Target, antibiotic biosynthesis monooxygenase (Terrabacteria group): MIKLKEREAPVIAVVAKIKAKKGEEGKVEKALRGVIPKVREEEGTLAYNLHRSQNDKCLFMVYEKYSDMNAFMAHGSTPYLKEMFDVILPLLDGSLEIEMYDELV

Starting minibinder: MSEEEREIERRALALAERLAREAREKGLSPMEVVKLLFKMFRRDGNNQFYFEAFRKLAELRNQ

Modelled complex:
């Protein structure tokens, strides 16, 4: 999207897939759970829900909603998010997968 | 902070500054810039580096 200054920006949905190394899934889940209360207090964060795959106990998915892009960037710059990622990044199997969506309805 | 962490932060800041500069030059929206960063993220798999770059980019926007 190029220059939406004249239009209301849609709510942004984010799907983050986080795969723990085998045997580390408990530590990764604990860290992910730990930030949820603080993230949910962020003014522009509209939803923040943690899920585990039914087929792979090491695979988590976080569903997130933000009022606008500034809210998403503010969330990303918080110290508790950095602290959480410092714990989990060495424990991950592969890359973080993050996909962003405009909310249509 | 370790020397390795300092180097990651230096490289991450440099990438964030380059992306911010390109965004200004090309008129890219914040979402377009973040999409470019996450595309690099998916390709390279260097989670720590690209997460730090995202944080530096967010900090530059808040200034």

Structures and binding outcomes alike were predicted by computer from a model's assessment of the interface, and none was measured.

The first mutant of the binder was F54→S, in helix 3, where the phenylalanine had rested against target F72, M73 and G76. The calculation disfavored it relative to the starting design. No reliable bound arrangement emerged, probably because a small polar serine could not cover the largely nonpolar patch beneath the ring. The starting design remained the incumbent.

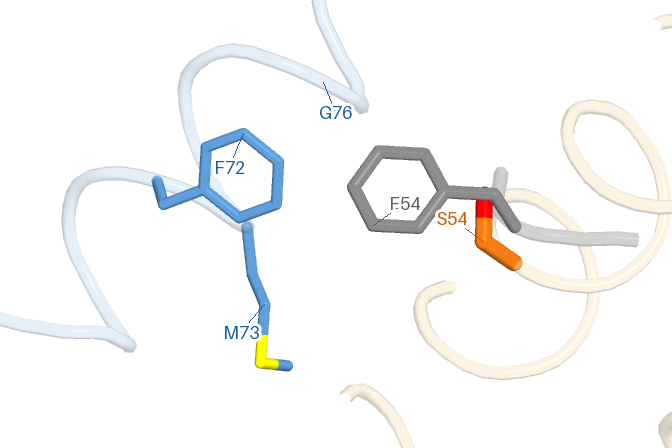
F54→S beside target F72, M73 and G76, with the old side chain gray, the new one orange and target residues blue. Throughout, dashed lines are the polar contacts of just the one model drawn; the text goes by what most predictions agree on, which may be fewer bonds.

R55→Y + A58→L changed two positions in helix 3. R55 had hydrogen-bonded to the backbone of target G76, S77 and T78 and leaned on S77 and K82, while A58 touched target M73. The predicted effect was negative, and the incumbent stayed. The model could not place this mutant with confidence. Losing the arginine's hydrogen bonds was a plausible cause, but the two mutations could not be separated.

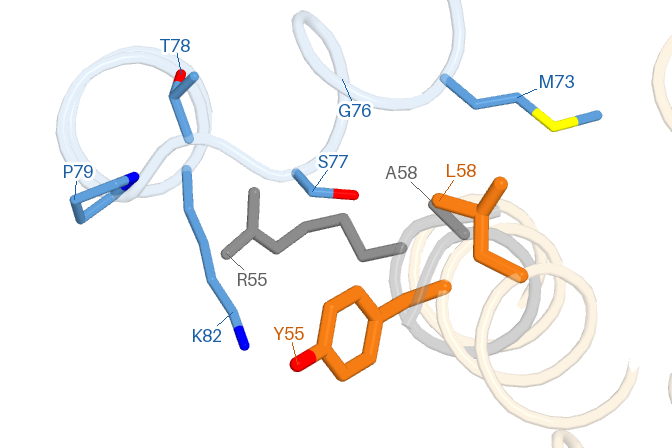
R55→Y + A58→L with target M73, G76, S77, T78, P79 and K82.

In Q48→R + A58→I, also in helix 3, the outgoing glutamine had only grazed target L89, and the alanine had touched target M73. The calculation strongly favored the pair, which became the incumbent. R48 formed a salt bridge with target D86 and lay against L89, despite the nearby positive charge of target K82. I58 reached target G76 and S77 as well as M73. Charge pairing and fuller packing may both have helped, and neither could be credited alone.

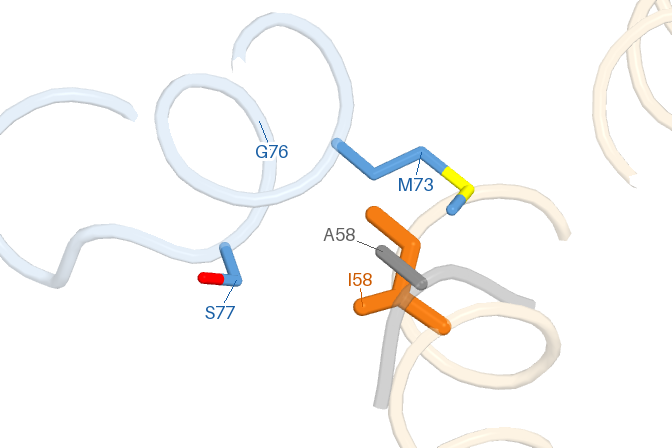
A58→I with target M73, G76 and S77.

N62→M replaced an asparagine near the end of helix 3 that had no persistent contact with the target. On this incumbent the predicted effect was negative, and the mutation was dropped. The methionine reached target M73, while contacts shifted elsewhere: binder N47 lost target L89, and binder F51 traded target L81 for L89. These changes did not clearly explain the result.

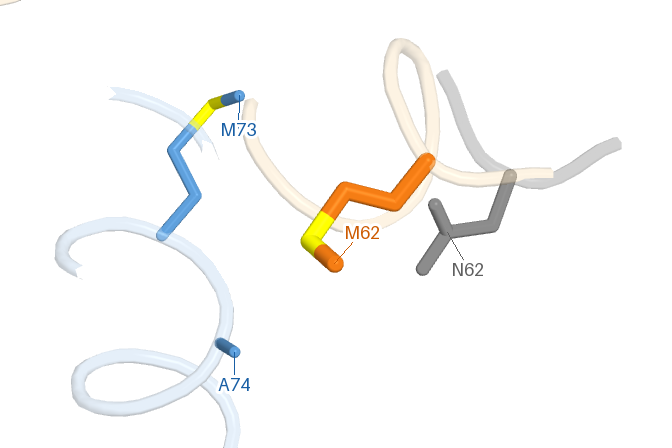
N62→M with target M73 and A74.

In helix 2, F38→I altered a residue whose ring had nestled among target F72, I98 and M100. The mutant was heavily disfavored, so F38 stayed. Isoleucine retained only the M100 contact, and a new hydrogen bond from binder R42 to the backbone of target I98 did not compensate. The shorter, branched side chain seemed unable to span this hydrophobic surface between the target's helix and strand.

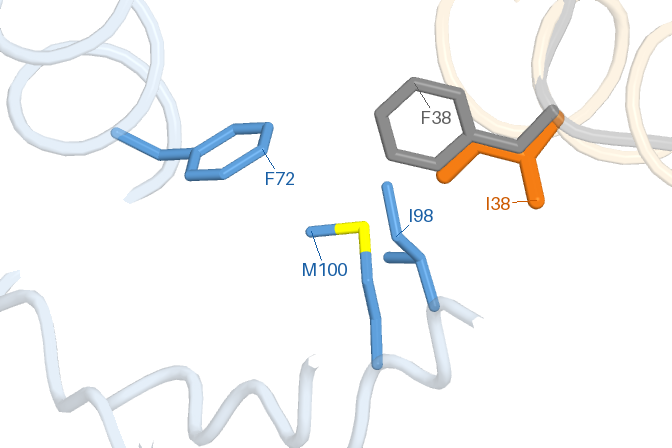
F38→I with target F72, I98 and M100.

R61→L exchanged a helix 3 arginine that had hydrogen-bonded to target N70 and lain against M73. The predicted effect was positive, and L61 joined R48 and I58 in the incumbent. Leucine gave up the hydrogen bond but kept the M73 contact, and binder F51 moved from target L81 to L89. A compact nonpolar side chain may have suited the methionine's surface better than a long, charged one.

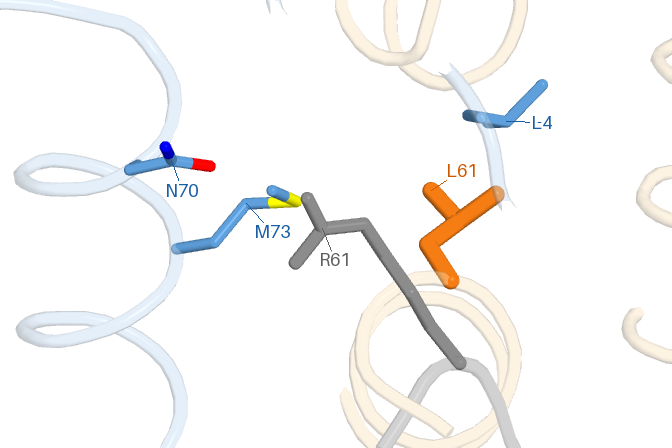
R61→L with target L4, N70 and M73.

I58→N put an amide where the binder's isoleucine had covered target M73, G76 and S77. The calculation came out strongly against it, and I58 was retained. Asparagine still touched M73 and made hydrogen bonds to its backbone and to S77, but the binder lost contacts elsewhere, including F51 with target L89. The new bonds probably did not repay the cost of stripping water from the amide and giving up nonpolar packing.

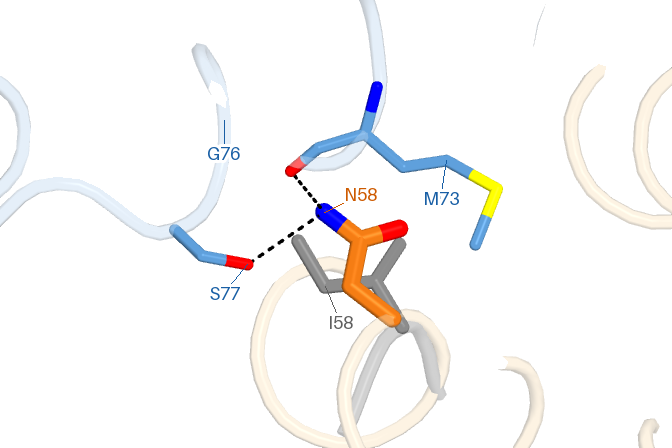
I58→N with target M73, G76 and S77.

G27→S + R55→M changed a binder loop glycine with no lasting target contact, along with the arginine that bonded to the backbone of target G76, S77 and T78. A large negative effect was predicted, and neither mutation was kept. S27 stayed off the interface, and M55 touched only target K82, which lost its salt bridge to binder E52. Methionine's lack of side-chain hydrogen-bond donors was the likelier cause, though an effect on the loop could not be excluded.

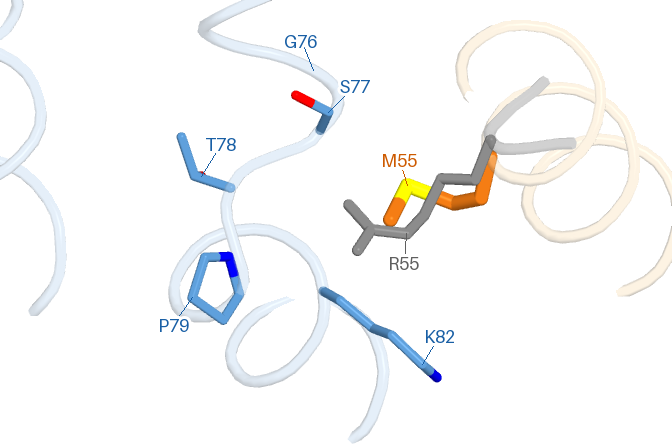
R55→M with target G76, S77, T78, P79 and K82.

F51→G + I58→A involved two helix 3 residues, the first lying against target K82, F85 and L89 and the second against target M73, G76 and S77. The pair was strongly disfavored and set aside. The model found no dependable complex. Removing nonpolar bulk at both sites presumably left too little to pack, and glycine may also have destabilized the helix.

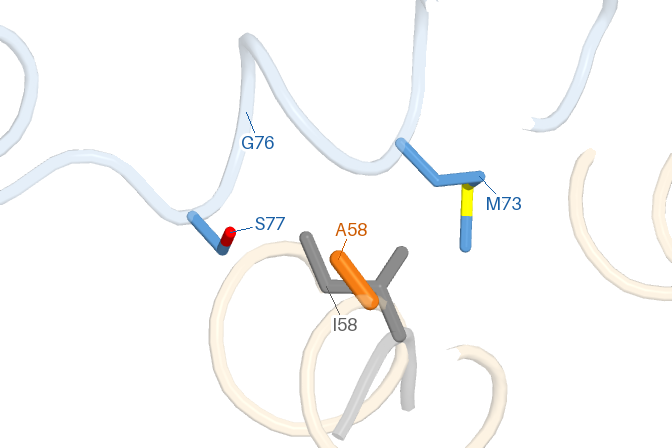
I58→A with target M73, G76 and S77.

Next came V34→M + R55→D. The valine, in helix 2, had touched target M69, and the arginine had held the target backbone from G76 to T78. The predicted effect was strongly negative, leaving the incumbent unchanged. The mutant's placement was too uncertain for contacts to be read. A short, acidic aspartate would be ill suited to backbone carbonyls, though crowding by the larger residue at binder position 34 could also have contributed.

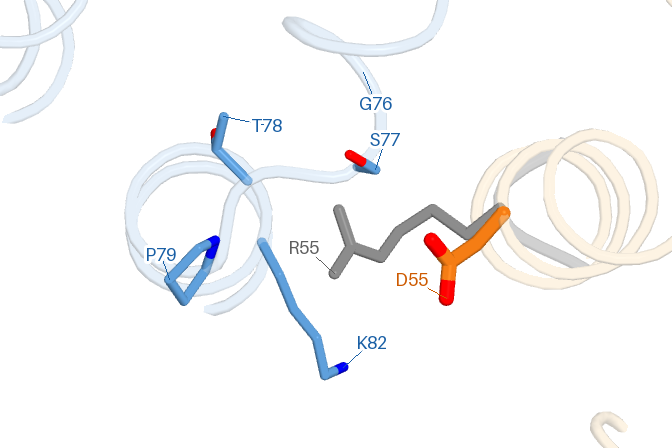
R55→D, laid onto the earlier design's pose, with target G76, S77, T78, P79 and K82.

F41→N + F54→V exchanged a helix 2 ring that had rested on target S95 and L96 and a helix 3 ring that had rested on target F72 and G76. The calculation disfavored the mutant, and both rings stayed. N41 made only a backbone hydrogen bond to target S95, and V54 had no steady partner, although binder V34 picked up target F72. Lost aromatic packing at either site could have accounted for the decline, consistent with F54→S.

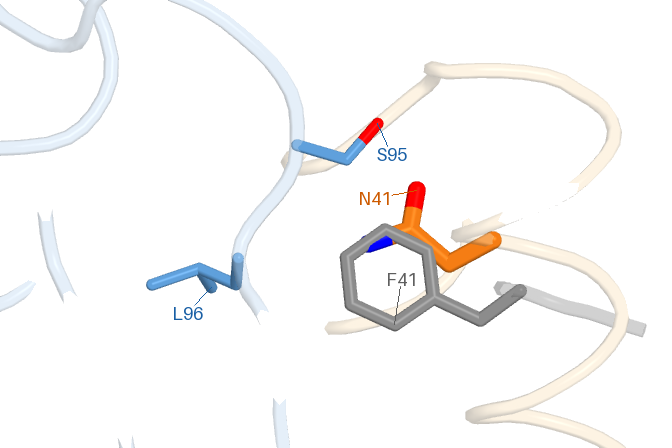
F41→N with target S95 and L96.

R42→F replaced a helix 2 arginine that, in the incumbent, hydrogen-bonded to the backbone of target I98 and formed a salt bridge with target E99. The predicted effect was large and negative, so R42 was kept. Phenylalanine lay against target E97 instead, and binder F41 lost target S95. This stretch of exposed backbone and acidic side chains seemed to suit a hydrogen-bond donor better than a nonpolar ring.

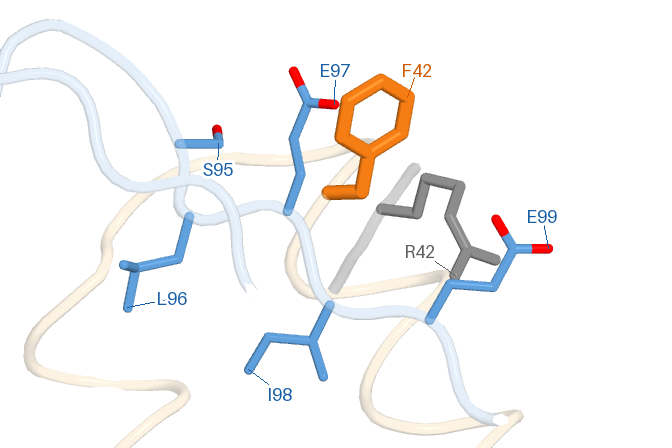
R42→F with target S95, L96, E97, I98 and E99.

R42→T + I58→M changed the same arginine, with its links to target I98 and E99, and the isoleucine over target M73, G76 and S77. This combination was disfavored and was not carried forward. Threonine made no stable target contact, and methionine touched only M73. The former was probably too short and the latter a poorer fit than a branched side chain, but their shares were unresolved.

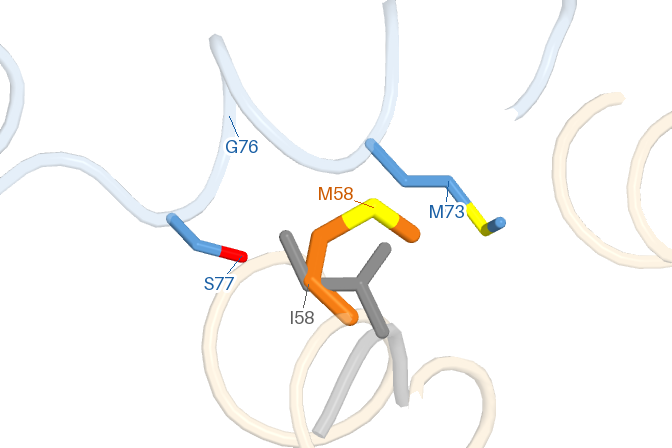
I58→M with target M73, G76 and S77.

R48→W placed an indole in helix 3 where the arginine had paired with target D86, close to target K82. The calculation sharply disfavored it, and the incumbent held. No trustworthy binding geometry was predicted. Loss of the salt bridge, difficulty accommodating the bulky ring, or both could have been responsible.

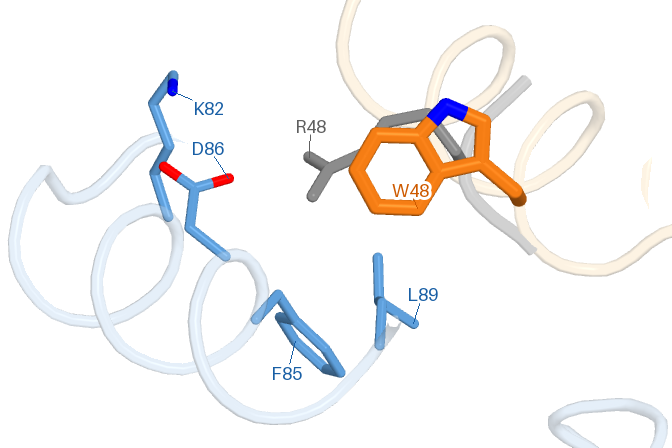
R48→W with target K82, F85, D86 and L89.

In V34→K + Q63→L, the valine had contacted target M69, whereas the glutamine at the binder's C terminus had no regular target partner. The predicted effect was strongly negative, and both mutations were discarded. The model did not settle on a credible complex. Placing a lysine charge against a hydrophobic surface seemed the more probable cause, although it was not tested alone.

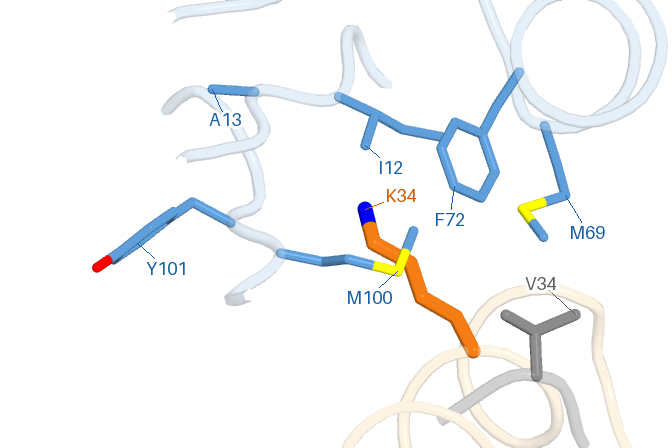
V34→K, laid onto the earlier design's pose, with target I12, A13, M69, F72, M100 and Y101.

N62→M was then made on the incumbent carrying L61, in which the asparagine just brushed target M73. Here the calculation favored it, and the mutant became the incumbent. Methionine settled against target M73 and A74, while binder R42 lost its salt bridge with target E99. The same mutation had been disfavored beside binder R61, where it reached only M73. Since the backgrounds differed only at position 61, the neighboring leucine may have let the methionine pack more fully.

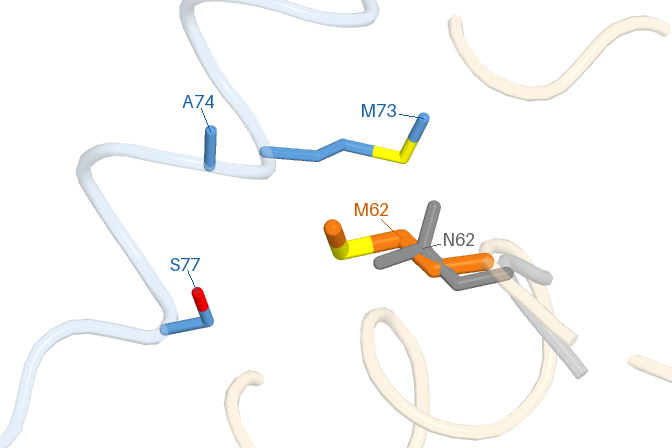
N62→M with target M73, A74 and S77.

R55→Y, on its own, replaced the arginine that bonded to the backbone of target G76, S77 and T78 and leaned on S77 and K82. Its predicted effect was negative, and R55 stayed. Tyrosine preserved the packing and a hydrogen bond to the S77 backbone, but lost the bonds to G76 and T78. A hydroxyl apparently could not stand in for the spread of donors on a guanidinium group.

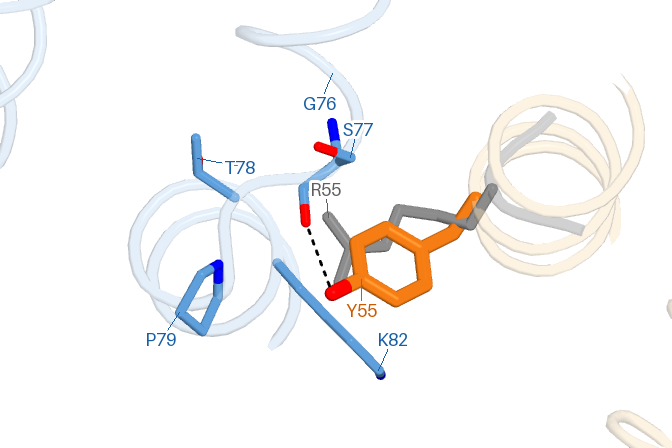
R55→Y with target G76, S77, T78, P79 and K82.

The best design overall carried Q48→R + A58→I + R61→L + N62→M. The calculation strongly favored it over the start and modelled its interface with confidence.

Its sequence: MSEEEREIERRALALAERLAREAREKGLSPMEVVKLLFKMFRRDGNNRFYFEAFRKLIELLMQ

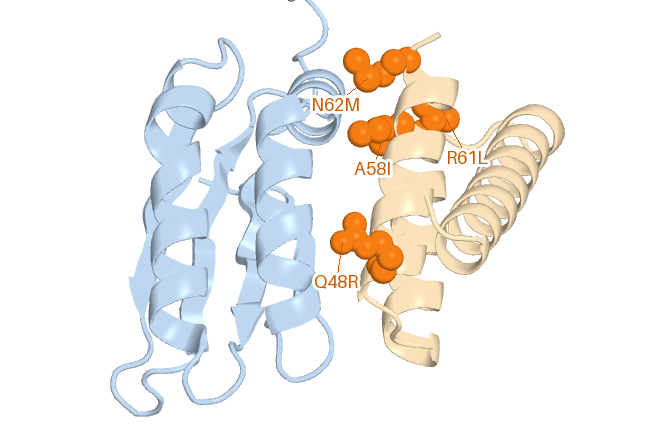
The whole final complex, with the target pale blue, the binder pale orange and side chains that differ from the start as orange spheres.

The predictions favored a broad hydrophobic face built from binder helices 2 and 3. Aromatic rings were preferred at binder position 38, against target F72, I98 and M100, and at 54, against target F72 and G76. Binder V34, F41 and F51 extended that face, although they were changed only in double mutants. Around target M73, the favored set was a branched nonpolar residue at binder position 58, leucine at 61 and, once that leucine was present, methionine at 62. Binder P30, M31, N47 and E52 also made contacts but were never varied.

Among polar contacts, the calculation favored arginine at binder position 55 for the target backbone from G76 to T78, at 48 for target D86, and at 42 near target I98, though the E99 salt bridge appeared dispensable. It argued against exchanging these arginines for aromatic rings, shrinking F38 or F54, or putting an amide at 58, and less certainly against a charge at 34.